Student: The target is the UPF0311 protein FHS83_000717 from Rhizomicrobium: MTTPITSRRAVFAAMTGAAAMASIPARAEDGAPGLVFALAATVKIGPSQMPGPTPFGTRNRIPILGGTFEGPNIKGTVLPGGADWQLIRPDGAVTLDADYMIQADDGALIHVHNRAILTGTPGKSDFYLRCTPVFEAPIGKHDWLNKAVFAGAVDVLGPEGVRVRVYKIA

The starting nanobody, numbered sequentially, is: EVQLVESGGGQVETGGSLRLSCQASGSTSSIIIMAWFRQRPGKEREFVATIDIDDDGETYGSSVKGRFTISRDNAKSTVYLQMNSLKPEDTAVYYCYANFKYAISWGQGTQVTVSS

The two are predicted to dock like this:
């Protein structure tokens, strides 16, 4: 009469371990969307143009002087004349707001509006510099830029340049 | 690449004064703004004062304007915060901050305690 008690503990442990948690698969729609590399730009930047404090915060306009970009399906040049309209917020974070043109090798002109947030210190665990570029491309070969949402990162190359890596949210 | 070291914190009575210093070292020629921020107990980090490296333009948070003065040494990458007429609500960790366009640096902070 005492032998079944050991069987009951084994059955209870097996039922608890087997039935409760391990058999429920995660749904595919619960996962994060993927990222597919779209292009990287090497952007030449000029000296800061600072009007000083404004009602919006501390403004810093950084001229865009040119550069190049390349990805699996597009490459070309960064046109001069645009700028990154940075704002130092009251909490010390920096918003980036770049507005400029790029030109593909086929001559197509593409407008880029790239917003970003910079927080934390490079090399430390709290560093964060990520962007959400938006493209306006001519209808045709480059129209895929008009039909997707993009995310990216900004890498500092030195005092005169940055690299912007752009990924399609899949 | 840029290190910021604060000094001058401590304990002081209401109505007293303290002077904070922040020494920047490393690649300091790219700094465009130096600033002070603070974090009061139980609060988020908040702006205190900035100085524009190009023209020495100064900006202050509303709670410290008229009592605090930011300044810098012309020959050094050093920024100061002169804090006068201190109040218990000025008790906080004070942080030095530097901005370089696409990067920022924070100091480790210095404690200021204002007692009744």
């Amino acid at each position: 009469m005492t032998t079944p008690i050991t069987s009951r503990r084994a059955v209870f442990a097996a039922m608890t371990g087997a039935a409760a948690m391990a058999s429920i698969p995660a749904r595919a729609e619960d996962g994060a969307p993927g990222l597919v590399f779209a292009l990287a730009a090497t952007v030449k930047i000029g000296p800061s143009q600072m009007p000083g404090p404004t009602p919006f915060g501390t403004r810093n306009r950084i001229p865009i002087l040119g550069g190049t970009f390349e990805g699996p399906n597009i490459k070309g040049t960064v046109l001069p004349g645009g700028a990154d309209w940075q704002l130092i917020r009251p909490d010390g974070a920096v918003t980036l707001d770049a507005d400029y043109m790029i030109q593909a090798d086929d001559g197509a002109l593409i407008h880029v509006h790239n917003r970003a947030i910079l927080t934390g210190t490079p090399g430390k665990s709290d560093f964060y510099l990520r962007c959400t570029p938006v493209f306006e491309a001519p209808i045709g070969k480059h129209d895929w830029l008009n039909k997707a949402v993009f995310a990216g990162a900004v890498d500092v190359l030195g005092p005169e340049g940055v690299r912007v890596r752009v990924y399609k949210i899949a | 690449e840029v290190q910021l070291v604060e000094s001058g914190g401590g304990q002081v009575e209401t109505g007293g004064s303290l002077r904070l210093s922040c020494q920047a070292s490393g690649s300091t020629s790219s700094i465009i703004i130096m600033a002070w921020f603070r974090q009061r107990p139980g609060k988020e980090r908040e702006f205190v004062a900035t100085i524009d490296i190009d023209d020495d333009g100064e900006t202050y948070g509303s709670s410290v304007k008229g009592r605090f003065t930011i300044s810098r040494d012309n020959a050094k990458s050093t920024v100061y915060l002169q804090m006068n007429s201190l109040k218990p609500e000025d008790t906080a960790v004070y942080y030095c901050y530097a901005n370089f366009k696409y990067a920022i640096s924070w100091g480790q902070g210095t404690q200021v305690t204002v007692s009744s």

Tutor: All structures and outcomes here are computed predictions, not measurements.

Student: Is binding better after the binder substitutions I32F+Y97D+N99F+I104L, or not?

Tutor: It's predicted to be far worse, so the starting design stays. The original residues touch target M50, G92, I88, V94 and L118. The variant cannot be placed reliably, and no single substitution can be blamed.

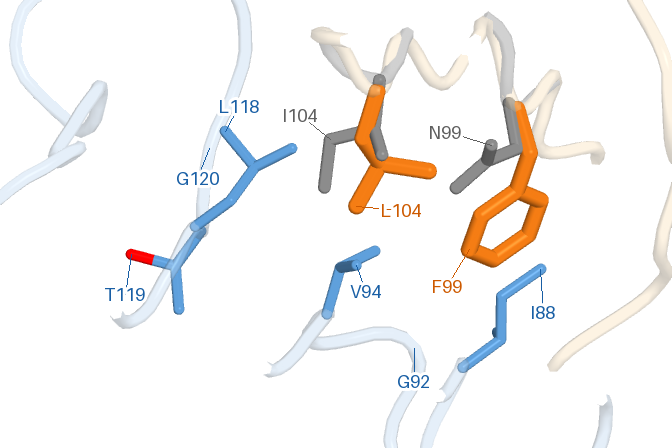
I104L and N99F are laid onto the earlier pose near target I88, V94 and L118, with old side chains gray, new ones orange and target residues blue. Throughout, dashed lines are the polar contacts of just the one model drawn; some don't hold up in repeat predictions, and the text doesn't count them.

Student: Tighter or looser binding after I33L+Y97L+K101V+I104G?

Tutor: Much looser in the prediction, and the set is dropped. It removes the side chains through which binder Y97 and K101 hydrogen-bond to the target backbone, but without a trustworthy pose the cause stays uncertain.

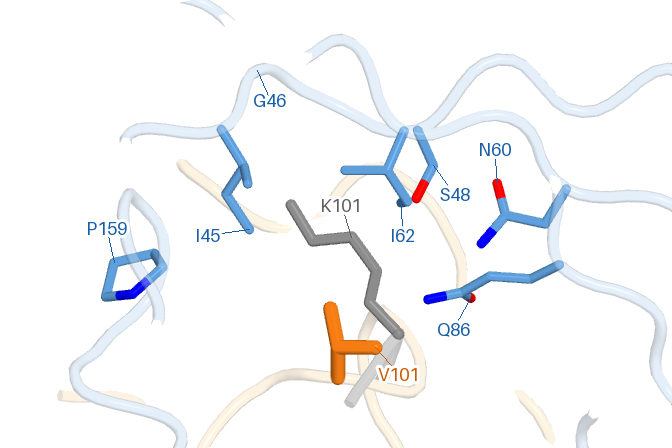
K101V is shown with target G46, I62, Q86 and P159.

Student: Is A103S a neutral change as far as binding goes?

Tutor: Yes, predicted neutral, so alanine stays. This CDR3 residue rests on target P122, while serine only grazes P122 and L118. Its hydroxyl apparently finds nothing useful to do.

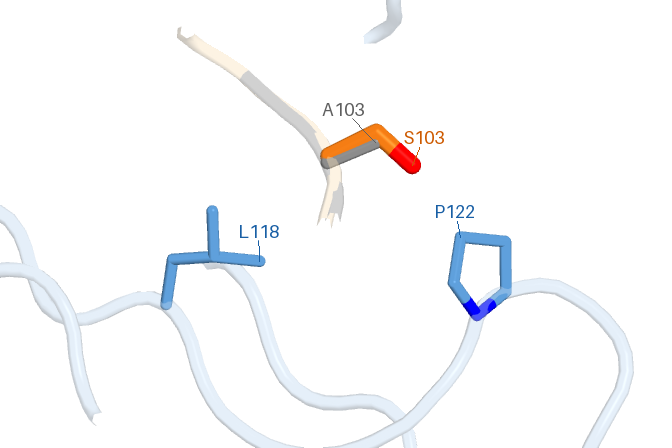
A103S is shown beside target L118 and P122.

Student: Good or bad for binding: Y102V?

Tutor: Very bad, as modelled, and tyrosine stays. From CDR3, it lies against target I45, I62, L96 and V162 and hydrogen-bonds to D84. Valine meets only target V156 and V162, probably leaving a hydrophobic pocket underfilled, and has no hydroxyl for the aspartate.

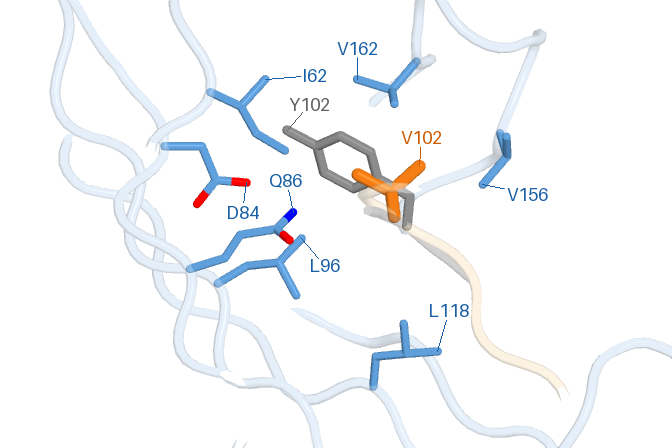
Y102V is shown among target I62, D84, L96, V156 and V162.

Student: If the binder carried E58T, would its binding get stronger?

Tutor: No, predicted binding stays about the same, so it isn't kept. The CDR2 glutamate has no lasting contact, and threonine merely brushes target P53. Binder Y97 picks up target I88, without evident benefit.

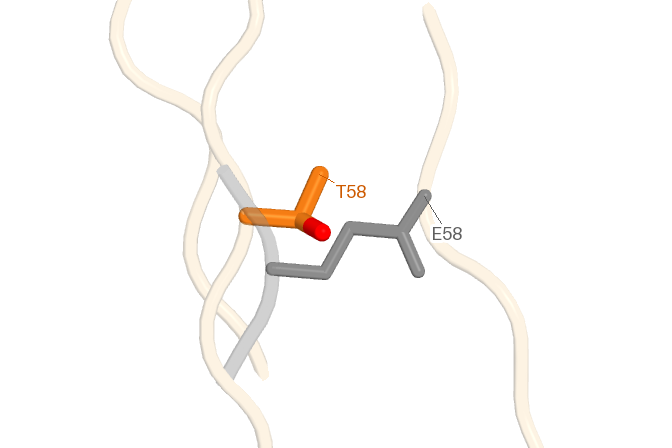
E58T is shown with no target residue close enough to draw.

Student: Is binding better after Y97N?

Tutor: No, it's predicted to be worse, and tyrosine stays. This CDR3 side chain leans on target G92 and hydrogen-bonds to its backbone. Asparagine is also polar but seems too short, as it keeps no stable contact.

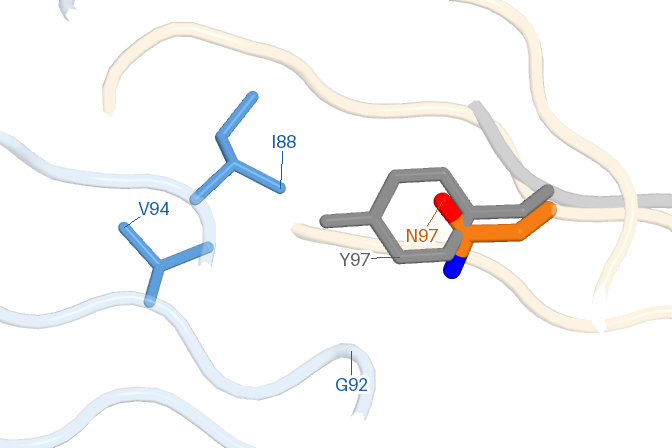
Y97N is shown near target I88, G92 and V94.

Student: Tighter or looser after K101P?

Tutor: Tighter, by prediction, making this the best design so far. Proline gives up lysine's hydrogen bonds to the backbone of target G46 and P159, but keeps the I62 contact and the backbone hydrogen bond to Q86. The contacts don't explain the gain; perhaps proline stiffens CDR3 in a suitable shape.

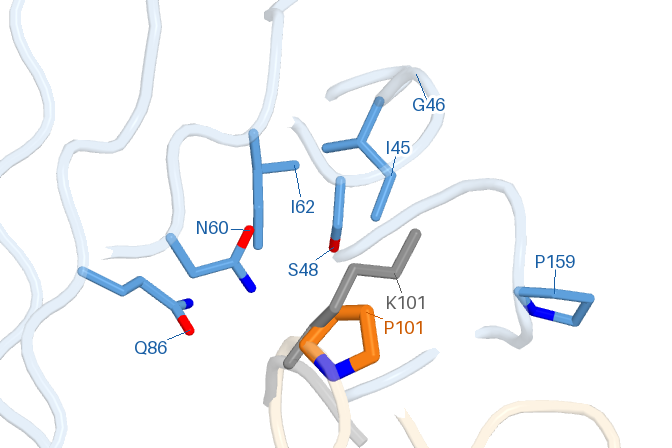
K101P is shown with target G46, I62, Q86 and P159.

Student: Is adding I32L neutral for binding?

Tutor: No, it's predicted to be beneficial, and it joins K101P. In CDR1, isoleucine touches target M50, whereas leucine reaches S48 too. Branching farther from the backbone may fit this target loop better.

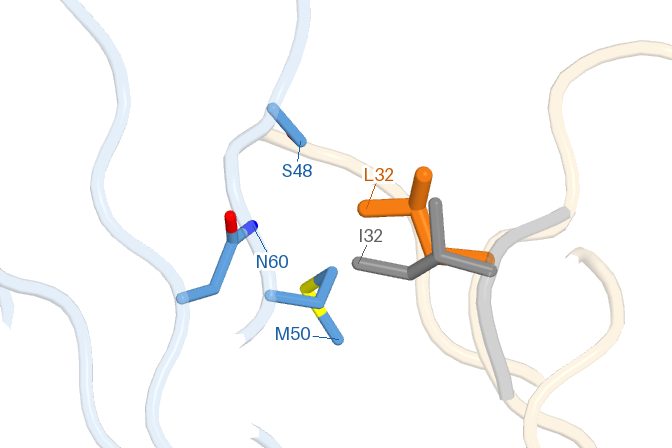
I32L is shown beside target S48, M50 and N60.

Student: Good or bad for binding: D52V+T59V+Y97F+I104R?

Tutor: Very bad in the prediction, so none is kept. Phenylalanine lacks the hydroxyl that bonds to target G92, and arginine brings a charge where isoleucine now lies against target T119 and G120. Either could hurt, as could the CDR2 changes near target M50 and P53, but no dependable pose emerges.

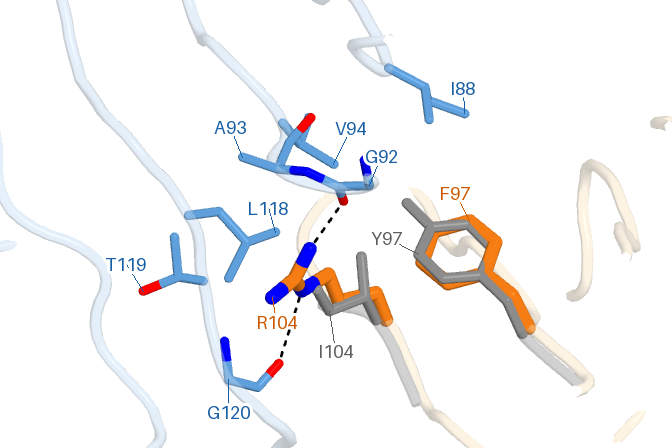
I104R and Y97F are shown near target I88, G92, T119 and G120.

Student: With I33T+T59Y+N99S+Y102T, would binding get stronger?

Tutor: No, it's expected to weaken greatly, and the set is discarded. The variant has no convincing placement. Losing the tyrosine that bonds to target D84 is a plausible cause, given Y102V, but the other substitutions also alter residues touching target M50, T58, P53 and I88.

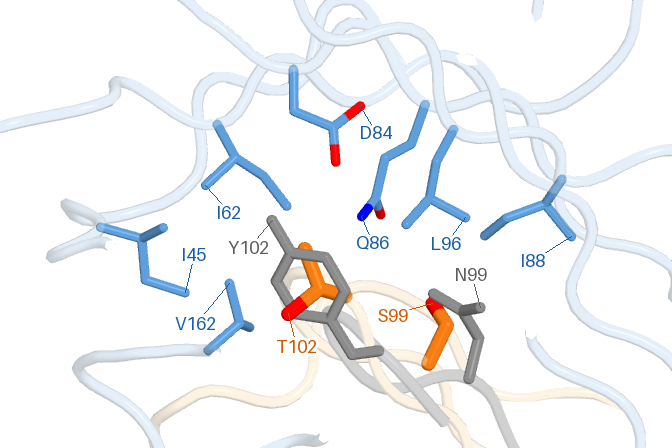
Y102T and N99S are shown with target I62, D84, I88 and L96.

Student: Is binding better after I33V+D52L+G57V+N99F, or not?

Tutor: Better, the prediction says, and all four enter the best design so far. In CDR2, L52 and V57 both settle against target P53, where aspartate only skimmed M50 and glycine had no regular partner. In CDR3, F99 keeps target I88 and adds N60 and V94. In CDR1, V33 keeps target M50 and trades T58 for I88. Broader hydrophobic coverage probably helps, though no substitution earns the credit alone. N99F also appears in the first variant, so a losing set doesn't condemn each member.

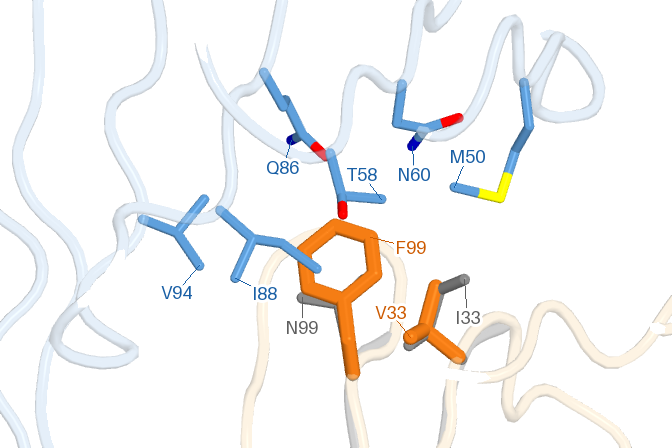
N99F and I33V are shown with target M50, N60, I88 and V94.

Student: Tighter or looser after P101Y?

Tutor: Looser, as computed, so proline stays. It now sits only lightly against target S48, I62 and Q86, while tyrosine rests on P159. That contact may not repay the loss of proline's backbone restraint.

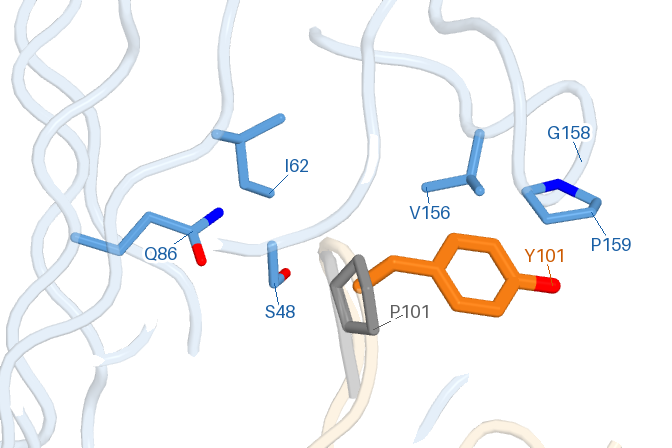
P101Y is shown near target S48, I62, Q86 and P159.

Student: Is L32Y a neutral change?

Tutor: No, it's predicted to be detrimental, and leucine stays. Both side chains touch target S48 and M50, and binder P101 even gains firmer contact with target I62, so the contacts don't account for it. The larger, more polar ring may simply fit less well.

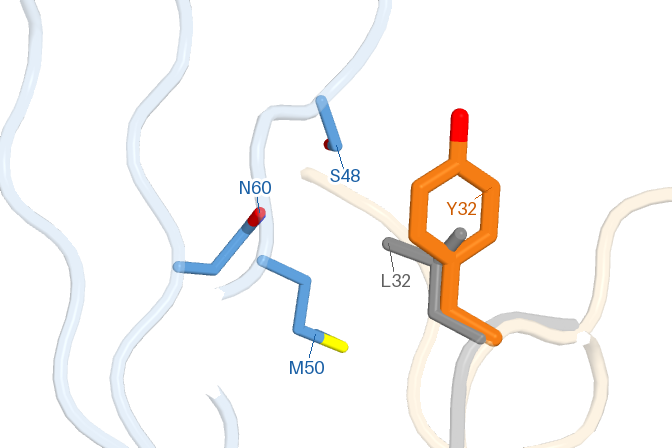
L32Y is shown beside target S48, M50 and N60.

Student: Good or bad for binding: L32V?

Tutor: Bad, as modelled, so leucine stays again. Valine keeps target M50 but misses S48, as the original isoleucine does. Binder P101 and W106 gain contacts with target I62 and G120, respectively, without making up the difference. Leucine's particular shape seems to matter.

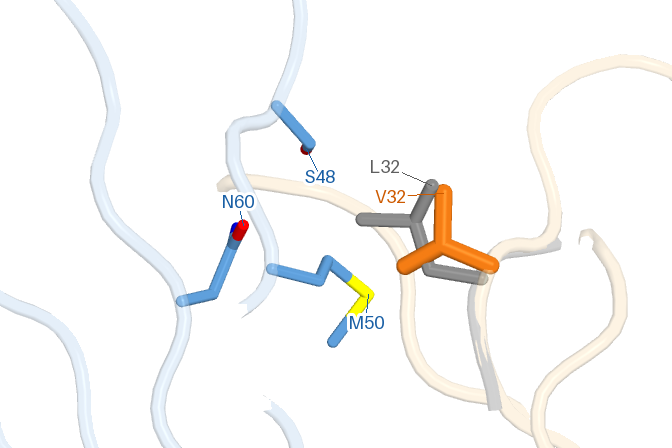
L32V is shown beside target S48, M50 and N60.

Student: If the binder carried Y102P, would it bind more strongly?

Tutor: No, predicted binding weakens instead, and tyrosine stays. Proline retains target I45, V156 and V162 but loses I62, L96, V154 and the D84 hydrogen bond. Elsewhere, binder L32 and I104 lose target S48 and G120, while binder E1 and W106 gain target P122 and G120. Like valine, proline appears too small for this pocket.

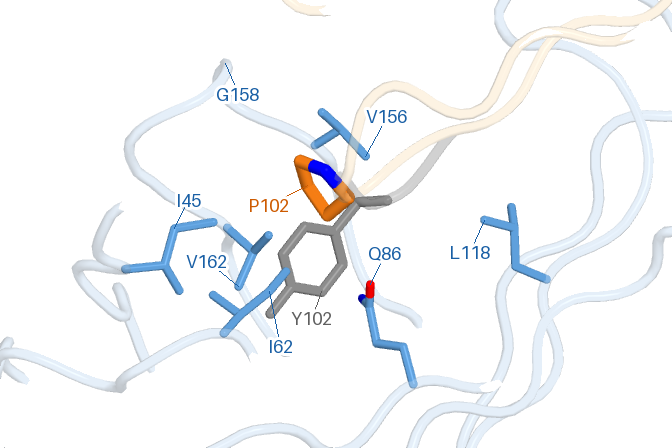
Y102P is shown among target I45, I62, V156 and V162.

Student: Is binding better after P101L, or not?

Tutor: It's worse in the prediction, so proline stays. Leucine presses against target I45, I62 and P159, where proline makes only glancing contacts. As with lysine and tyrosine, this suggests that loop shape matters more here than side-chain contact.

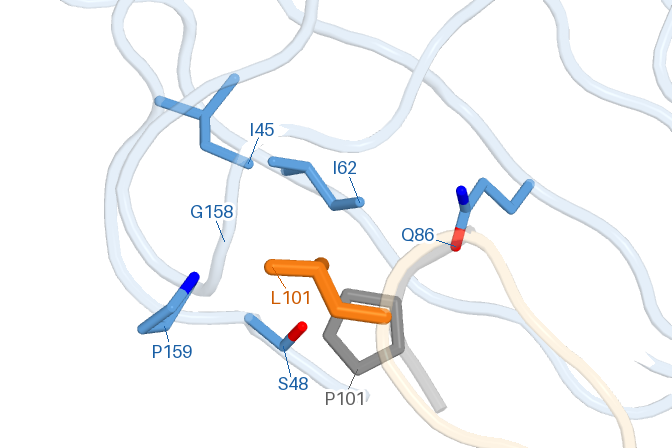
P101L is shown near target I45, I62 and P159.

Student: Which design is best overall?

Tutor: The one carrying I32L+I33V+D52L+G57V+N99F+K101P: EVQLVESGGGQVETGGSLRLSCQASGSTSSILVMAWFRQRPGKEREFVATILIDDDVETYGSSVKGRFTISRDNAKSTVYLQMNSLKPEDTAVYYCYAFFPYAISWGQGTQVTVSS

Its predicted binding is far better than the starting design's, and its interface is modelled with confidence.

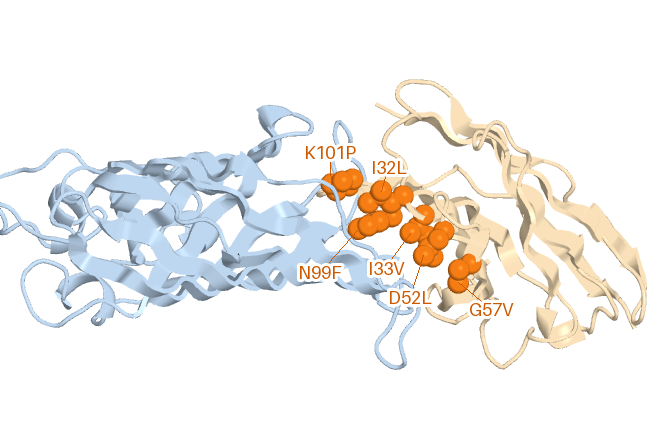
The final complex shows the target in pale blue and the binder in pale orange, with side chains that differ from the start as orange spheres.

Student: What does this target want from a binder?

Tutor: The predictions favor broad hydrophobic contact with well-placed hydrogen bonds. In CDR3, that means Y102 filling the pocket around target I45, I62, L96 and V162 while bonding to D84, Y97 reaching the backbone of target G92, and proline at 101. In CDR1, they favor leucine at 32, against target S48 and M50. Binder V33, L52, V57 and F99 are favored as a group, covering target M50, P53, I88 and V94.

The framework also makes contacts, though no variant tests them: binder F37 meets target D91 and G92, while binder F47 and W106 form backbone hydrogen bonds with target P90 and T121.

The predictions argue against shortening the binder's tyrosines at 97 and 102, swapping its P101 for a longer side chain, or putting a beta-branched residue or tyrosine at 32. A103S and E58T offer no predicted gain.